User: A phenylalanine sits on one helix of my target, Coenzyme PQQ synthesis D from Thermoanaerobacter, near a strand and several loops.

The target sequence: MEYQIKKDVFIRHEKDLPGENVFIFGGSTEQMYQASKEVYEVIEGIKKGMTIEEIVTELSKVYTNSSEQEIFSGVQEVIKFLIEAGVVETK

The starting nanobody: QVQLVESVGGLVQPGDSLRLSCAASGPNANFKGYAWFRQVPGKEREFVSHIIEAGITSYADSVEGRFTISRDSAKRTVYLQMNTLAPEDTAAYYCAANYRSSPATPKVDEIDSWGQGTLVTVSS

Computed backbone of the complex, before any changes:
């Protein structure tokens, strides 16, 4: 399953801000969401055309204190949210 | 049946901070999303903030930048950190929870479980 970011969506990672520094807007709800950098990393994987399995593999190399199953579940939750918010769509 | 129990609110001064908590207990307390609402007497409950299992949050415009929602999944507890409180924040605050997550702002009639509410008074 491949995903893509809808073209009318804006995602901004404010690297210099602490905490939840990812801002998402332009989806179907017209609400701005705040999220962690882990969500941004999922979005970047989608932009690169990666599958869920590829994204999980890459995140597992970085987040070594979480099991692969925990990372997979988290990525699935993020993608489900982004689809329902009108930010991401299936190809 | 499942219960949502809010912490005690309080009487505070303008500019103060207050942290509310809400603990989910009982069978079937595996909620996917949590929200805070508030109600001023004579008005409808209004949305304050929500958080879903993915950790993504949203806020009403009137509280954005001042309030922060968070959760501790191990404790089945959601929190609302309220900073820079003003008299217009005076209300009964209600914890709300749903078994399904959604990015849409939760509507009052779609909430699966409510807390009993806790009064926050900011002096004028």
């Amino acid at each position: 399953m491949e995903y893509q970011i809808k073209k009318d969506v804006f995602i901004r990672h404010e690297k210099d801000l602490p905490g939840e520094n990812v801002f998402i807007f332009g989806g179907s709800t017209e609400q701005m969401y705040q999220a962690s950098k882990e969500v941004y990393e999922v979005i970047e994987g989608i932009k690169k055309g990666m599958t869920i399995e590829e994204i999980v593999t890459e995140l597992s190399k970085v987040y070594t204190n979480s099991s692969e199953q925990e990372i997979f579940s988290g990525v699935q939750e993020v993608i489900k949210f982004l689809i329902e918010a009108g930010v991401v769509e299936t190809k | 049946q499942v219960q949502l129990v809010e912490s005690v609110g309080g009487l505070v001064q303008p500019g103060d901070s207050l942290r509310l908590s809400c603990a989910a207990s009982g069978p079937n307390a595996n909620f996917k999303g949590y929200a805070w609402f508030r109600q001023v007497p004579g008005k409808e409950r209004e949305f304050v903030s929500h958080i879903i299992e993915a950790g993504i949050t949203s806020y009403a415009d009137s509280v954005e930048g001042r309030f922060t929602i968070s959760r501790d999944s191990a404790k089945r507890t959601v929190y609302l950190q309220m900073n820079t409180l003003a008299p217009e924040d005076t209300a009964a605050y209600y914890c709300a929870a749903n078994y399904r997550s959604s990015p849409a702002t939760p509507k009052v009639d779609e909430i699966d479980s409510w807390g009993q509410g806790t009064l926050v008074t900011v002096s004028s």

How do we judge changes to the nanobody?

Model: We compare each mutant with the parent sequence, the best design so far, numbering each chain sequentially rather than by an antibody scheme. All structures and binding effects here come from prediction, not from laboratory measurement.

User: Is the mutant with Ser58Asn in CDR2 and Thr105Pro in CDR3 a stronger binder?

Model: No, it is predicted to be weaker, so the parent stays. Neither sequence settles into a reliable position on the target, leaving no contacts to explain the difference.

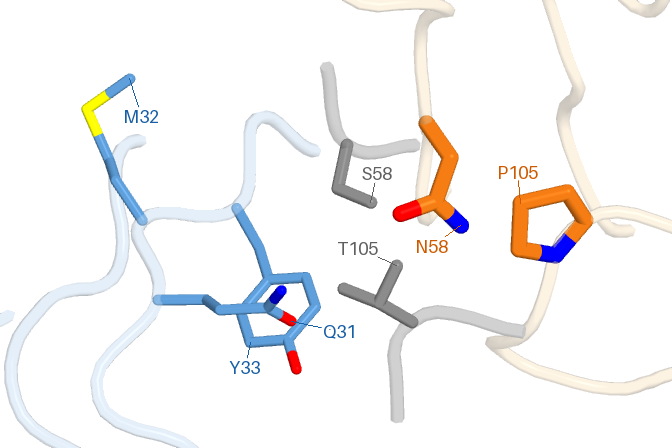
Ser58Asn and Thr105Pro with target Gln31, Met32 and Tyr33, showing old side chains in gray, new ones in orange and target residues in blue. Throughout, dashed lines are the polar contacts of just the one model drawn; only those that persist from model to model count as bonds in the text.

User: Do Pro103Leu and Thr105Pro, both in CDR3, leave binding intact?

Model: No, they impair predicted binding and are dropped. The placement is again uncertain, so the cause is unclear.

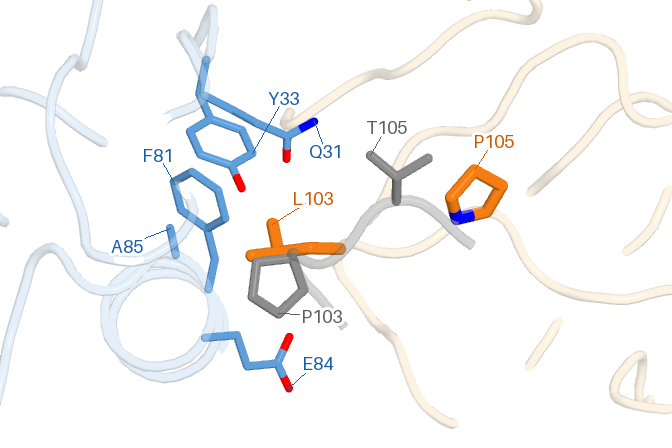
Pro103Leu and Thr105Pro with target Tyr33, Phe81 and Glu84.

User: What verdict would you give Thr57Ser in CDR2 with Ala104Asn in CDR3?

Model: Favorable: predicted binding goes up, and both enter the parent sequence. A defined complex appears, with Ser57 hydrogen bonding backbone to backbone with Gln34 on the target's strand, while Asn104 only grazes target Thr29 and Gln31. Losing threonine's methyl may ease that pairing, but neither change is tested alone.

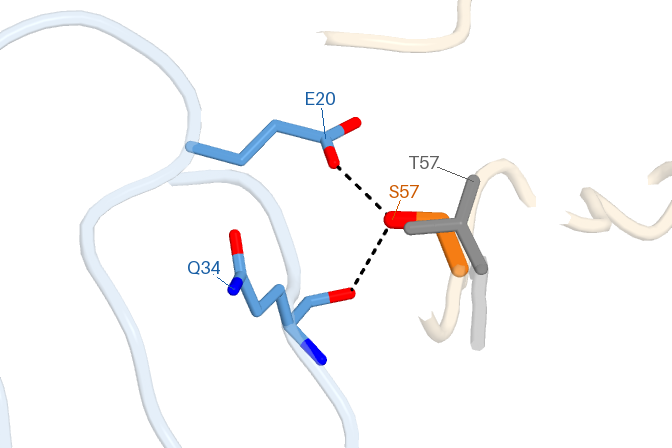
Thr57Ser with target Glu20 and Gln34.

User: Imagine the parent with Ser57Phe and Asn104Trp. How would its affinity compare?

Model: Predicted affinity is far lower, so serine and asparagine stay. The defined placement disappears, including the bond to target Gln34. Either large ring could be crowding the interface.

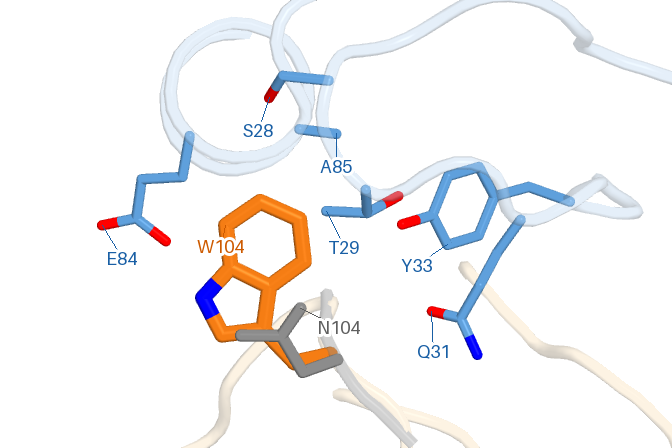
Asn104Trp, with the mutant laid onto the earlier design's pose, near target Thr29, Gln31 and Tyr33.

User: Does Thr105Pro alone make a stronger binder?

Model: No, it is predicted to bind about as well, and the parent stays. Threonine's hydrogen bond to target Gln31 gives way to proline resting against that residue, apparently an even trade.

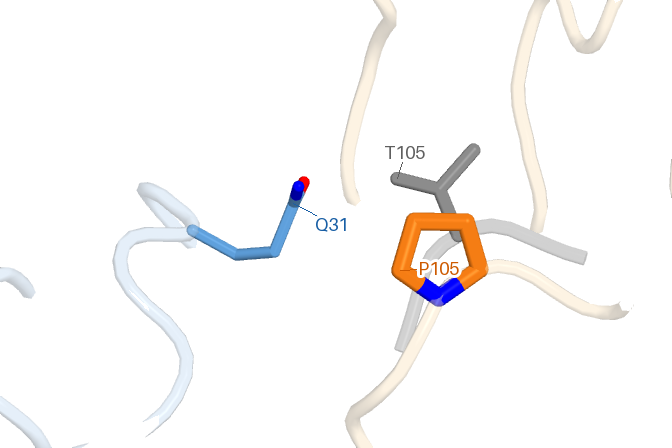
Thr105Pro with target Gln31.

User: Does binding survive Ile56Asp and Ser57Lys in CDR2?

Model: No, predicted binding suffers badly, and both are rejected. In the parent, Ile56 nestles against target Tyr33, Val39 and Phe81, and Ser57 pairs with Gln34. The mutant has no dependable placement. Burying a charged aspartate in that hydrophobic patch would be costly, though lysine may share the blame.

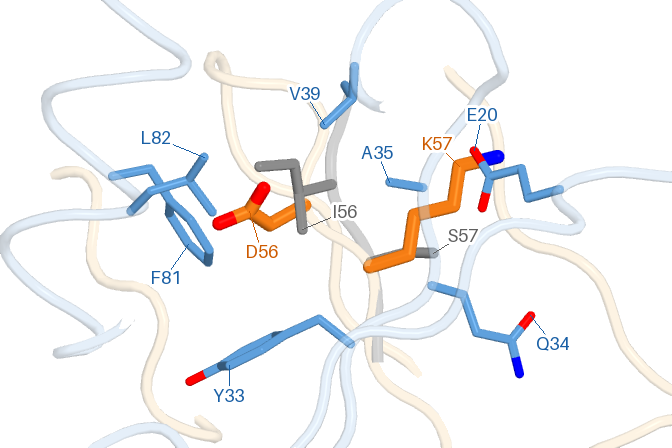
Ile56Asp and Ser57Lys, with the mutant laid onto the earlier design's pose, near target Tyr33, Gln34, Val39 and Phe81.

User: What is the verdict on Ala54Val with Gly55Arg, also in CDR2?

Model: Favorable: computed binding rises, and both carry forward. Valine keeps alanine's contact with Val78 on the target's helix, offering more hydrophobic surface. Where glycine only brushed target Gln34, arginine lies against Ser36, bonds to it backbone to backbone and forms a salt bridge with Glu38. Either change could be responsible.

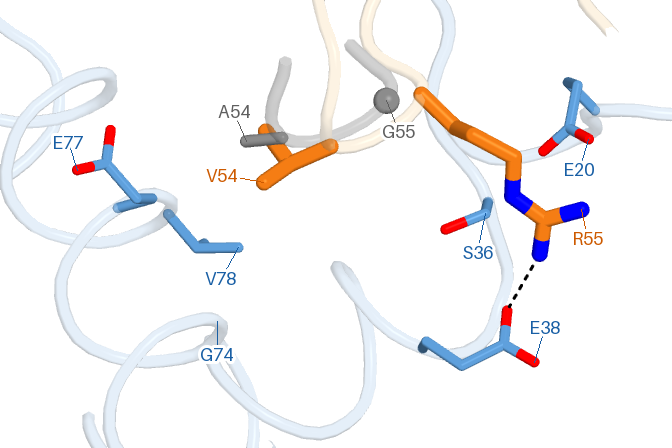
Gly55Arg and Ala54Val with target Ser36, Glu38 and Val78.

User: Suppose the only difference from the parent is Glu53Arg. How does affinity compare?

Model: It is predicted to be higher, and Arg53 joins the parent. Glutamate at this CDR2 position had no lasting contact, whereas arginine forms a salt bridge with target Glu77. A positive charge probably suits this acidic spot on the helix better than another negative one.

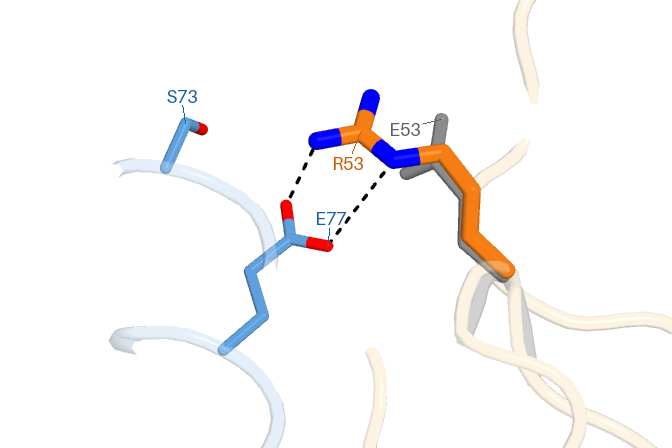
Glu53Arg with target Ser73 and Glu77.

User: Is the Ile56Phe and Ser58Ala mutant a stronger binder?

Model: No, it is predicted to be much weaker and is discarded. Phe56 keeps target Val39 and Phe81 and reaches Ala35, Val78 and Leu82, but loses Tyr33. Ala58 touches target Gln31 as well as serine's partner, Tyr33. The binder's Ser57 gains a hydrogen bond to target Glu20, while Arg55 loses a salt bridge it had there. The ring may displace the loop despite touching more residues, although its effect isn't separated from alanine's.

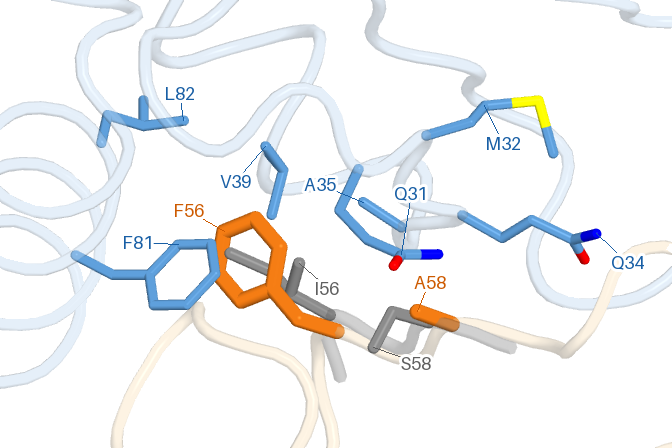
Ile56Phe and Ser58Ala with target Gln31, Val39, Phe81 and Leu82.

User: Do Arg53Gly and Arg55Asn leave binding intact?

Model: No, modelled binding falls sharply, so the parent stays. Position 53 loses its salt bridge with target Glu77, and position 55 those with Glu20 and Glu38, though Asn55 keeps the Ser36 backbone bond and touches Val39. The binder's Val54 also comes away from Glu77 and Val78, suggesting a looser hold on the helix.

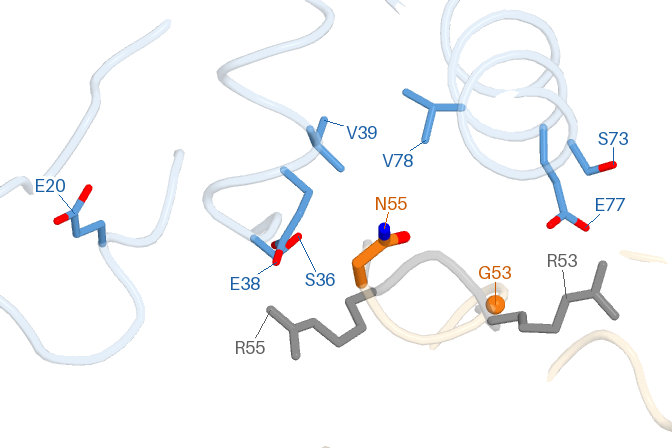
Arg55Asn and Arg53Gly with target Glu20, Ser36, Glu38 and Glu77.

User: How would you judge Arg55Asn with Ser58Leu?

Model: Favorably: predicted binding improves, and both are kept. Asn55 gives up the salt bridges and packing but retains the backbone bond to target Ser36. Leu58 meets target Tyr33 as serine did, with more hydrophobic surface, and Ser57 gains a hydrogen bond to Glu20. Arg55's bridges thus look dispensable, which points toward Arg53Gly in the previous mutant's decline, unless leucine is compensating here.

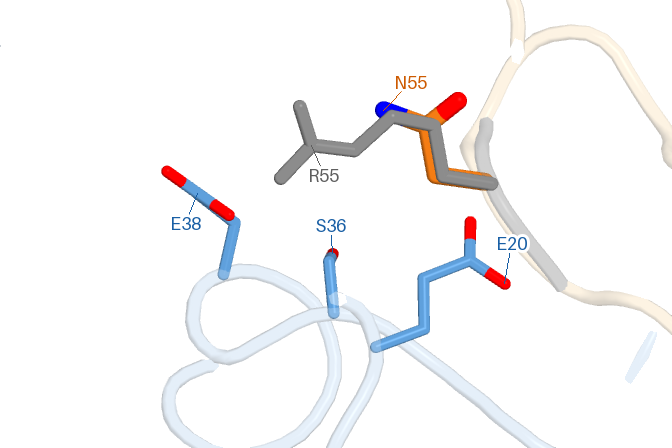
Arg55Asn with target Glu20, Ser36 and Glu38.

User: Picture the parent with just Ser57Leu. Where does its affinity stand?

Model: Lower, by prediction, so serine stays. Leucine keeps the backbone pairing with target Gln34 and presses against it and Glu20, while the binder's Leu58 picks up Gln31. But serine's hydrogen bonds to Glu20 and the Gln34 backbone are gone, and hydrophobic contact seems a poor substitute.

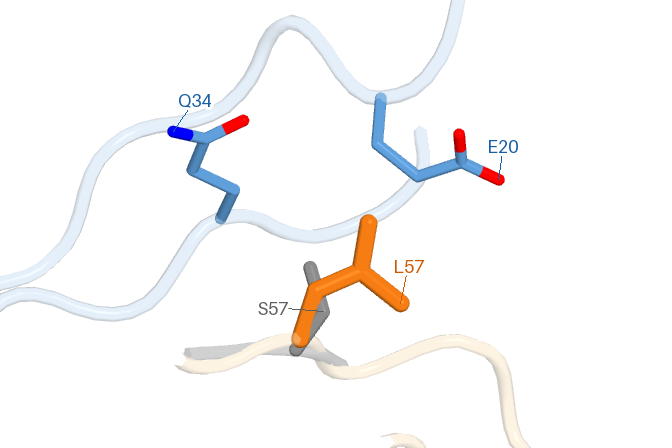
Ser57Leu with target Glu20 and Gln34.

User: Would Ser57His bind more strongly?

Model: No, it is expected to bind far more weakly and is rejected. Histidine touches and hydrogen bonds to target Glu20 and keeps the Gln34 pairing, and Leu58 again reaches Gln31. Serine's extra bond to the Gln34 backbone is lost. Polarity alone apparently isn't enough, and this position seems to need a small side chain too.

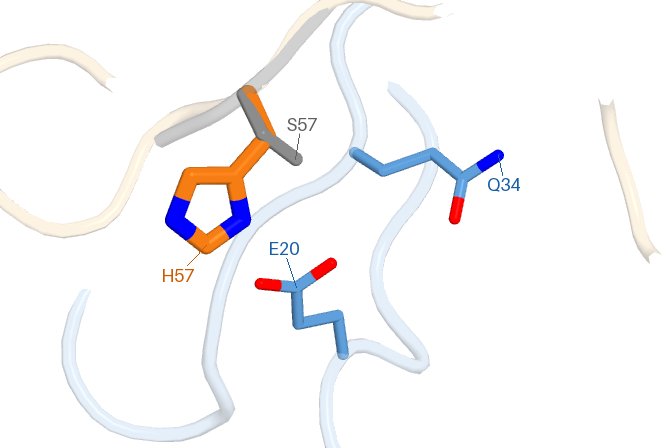
Ser57His with target Glu20 and Gln34.

User: Does Leu58Ala preserve binding?

Model: No, it reduces predicted binding, so leucine stays. Alanine still touches target Tyr33 and adds Gln31, to which the binder's His50 now hydrogen bonds. These gains probably can't replace leucine's broader cover of the tyrosine ring.

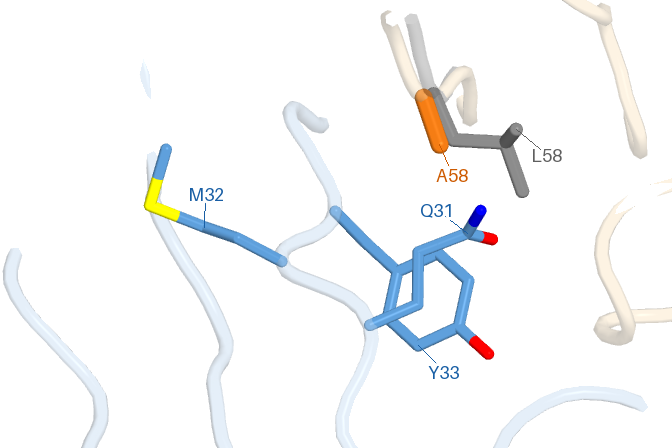
Leu58Ala with target Gln31, Met32 and Tyr33.

User: What verdict does Asn55Leu get?

Model: Unfavorable: computed binding goes down, and asparagine stays. Leucine keeps the backbone bond to target Ser36 and adds packing there, so the contacts don't explain the loss. A polar side chain may simply suit these polar surroundings better.

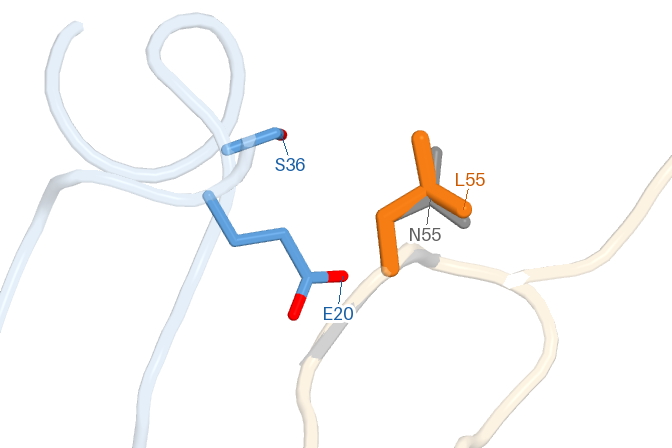
Asn55Leu with target Glu20 and Ser36.

User: Imagine changing only Val54His. How would affinity compare?

Model: It is predicted to be far lower, so valine stays. Histidine keeps valine's contacts with target Glu77 and Val78, adds Gly74 and hydrogen bonds to Glu77, which also gains a salt bridge from the binder's Lys32. Those additions don't account for the drop, but a bulky polar ring may fit poorly against the helix.

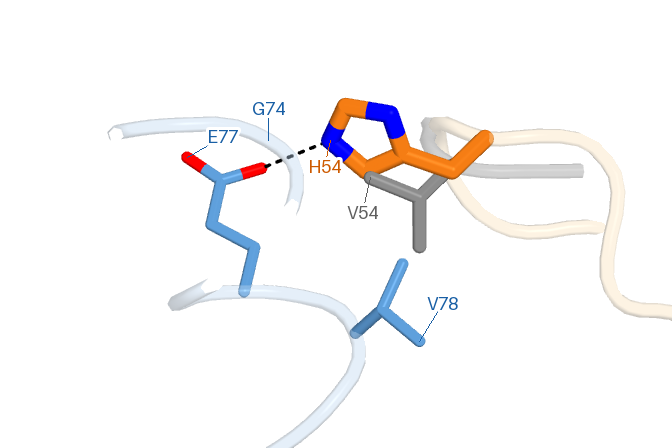
Val54His with target Gly74, Glu77 and Val78.

User: Is the mutant with Ile52Val in CDR2 and Thr105Pro a stronger binder?

Model: Yes, it is predicted to be stronger, and both are kept. Valine meets target Phe81 as isoleucine did, with one carbon fewer, while proline rests on Gln31, which threonine now only skimmed. Thr105Pro alone was neutral in an earlier parent, hinting that valine helps, but this comparison doesn't isolate it.

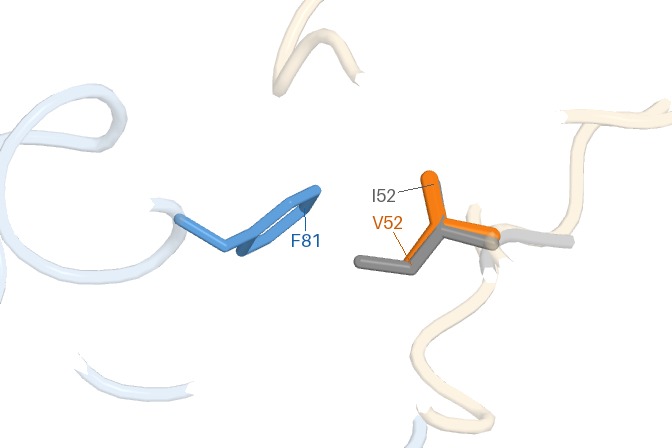
Ile52Val with target Phe81.

User: Which design is best overall?

Model: That last mutant, which has a confidently modelled interface and is predicted to bind far better than the start. It carries Ile52Val, Glu53Arg, Ala54Val, Gly55Asn, Thr57Ser, Ser58Leu, Ala104Asn and Thr105Pro.

Its sequence: QVQLVESVGGLVQPGDSLRLSCAASGPNANFKGYAWFRQVPGKEREFVSHIVRVNISLYADSVEGRFTISRDSAKRTVYLQMNTLAPEDTAAYYCAANYRSSPNPPKVDEIDSWGQGTLVTVSS

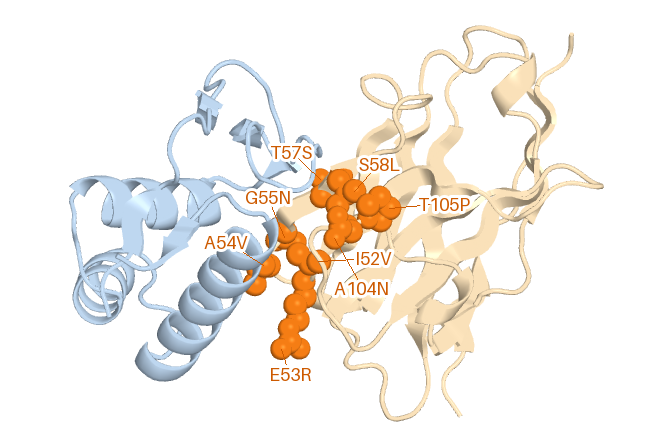
The whole final complex, with the target in pale blue, the binder in pale orange and side chains differing from the start as orange spheres.

User: So what does this target want from a binder?

Model: The predictions favor an interface carried mainly by CDR2, with aliphatic side chains on the target's hydrophobic patch: Val52 on Phe81, Val54 on Val78, Ile56 among Tyr33, Val39 and Phe81, and Leu58 on Tyr33. They also favor positive Arg53 facing target Glu77, polar Asn55 bonding through its backbone to Ser36, and small, polar Ser57 pairing with Gln34. In CDR3, Pro103 lies against target Tyr33, Phe81 and their neighbors, while 105 accepts threonine or proline.

They disfavor histidine at binder position 54, leucine at 55, larger side chains at 57 and alanine at 58. Aspartate or phenylalanine at 56, glycine at 53, leucine at 103 and tryptophan at 104 also look risky, though each appears only alongside another change. Extra contacts alone are a poor guide, since fit and chemistry seem to matter more.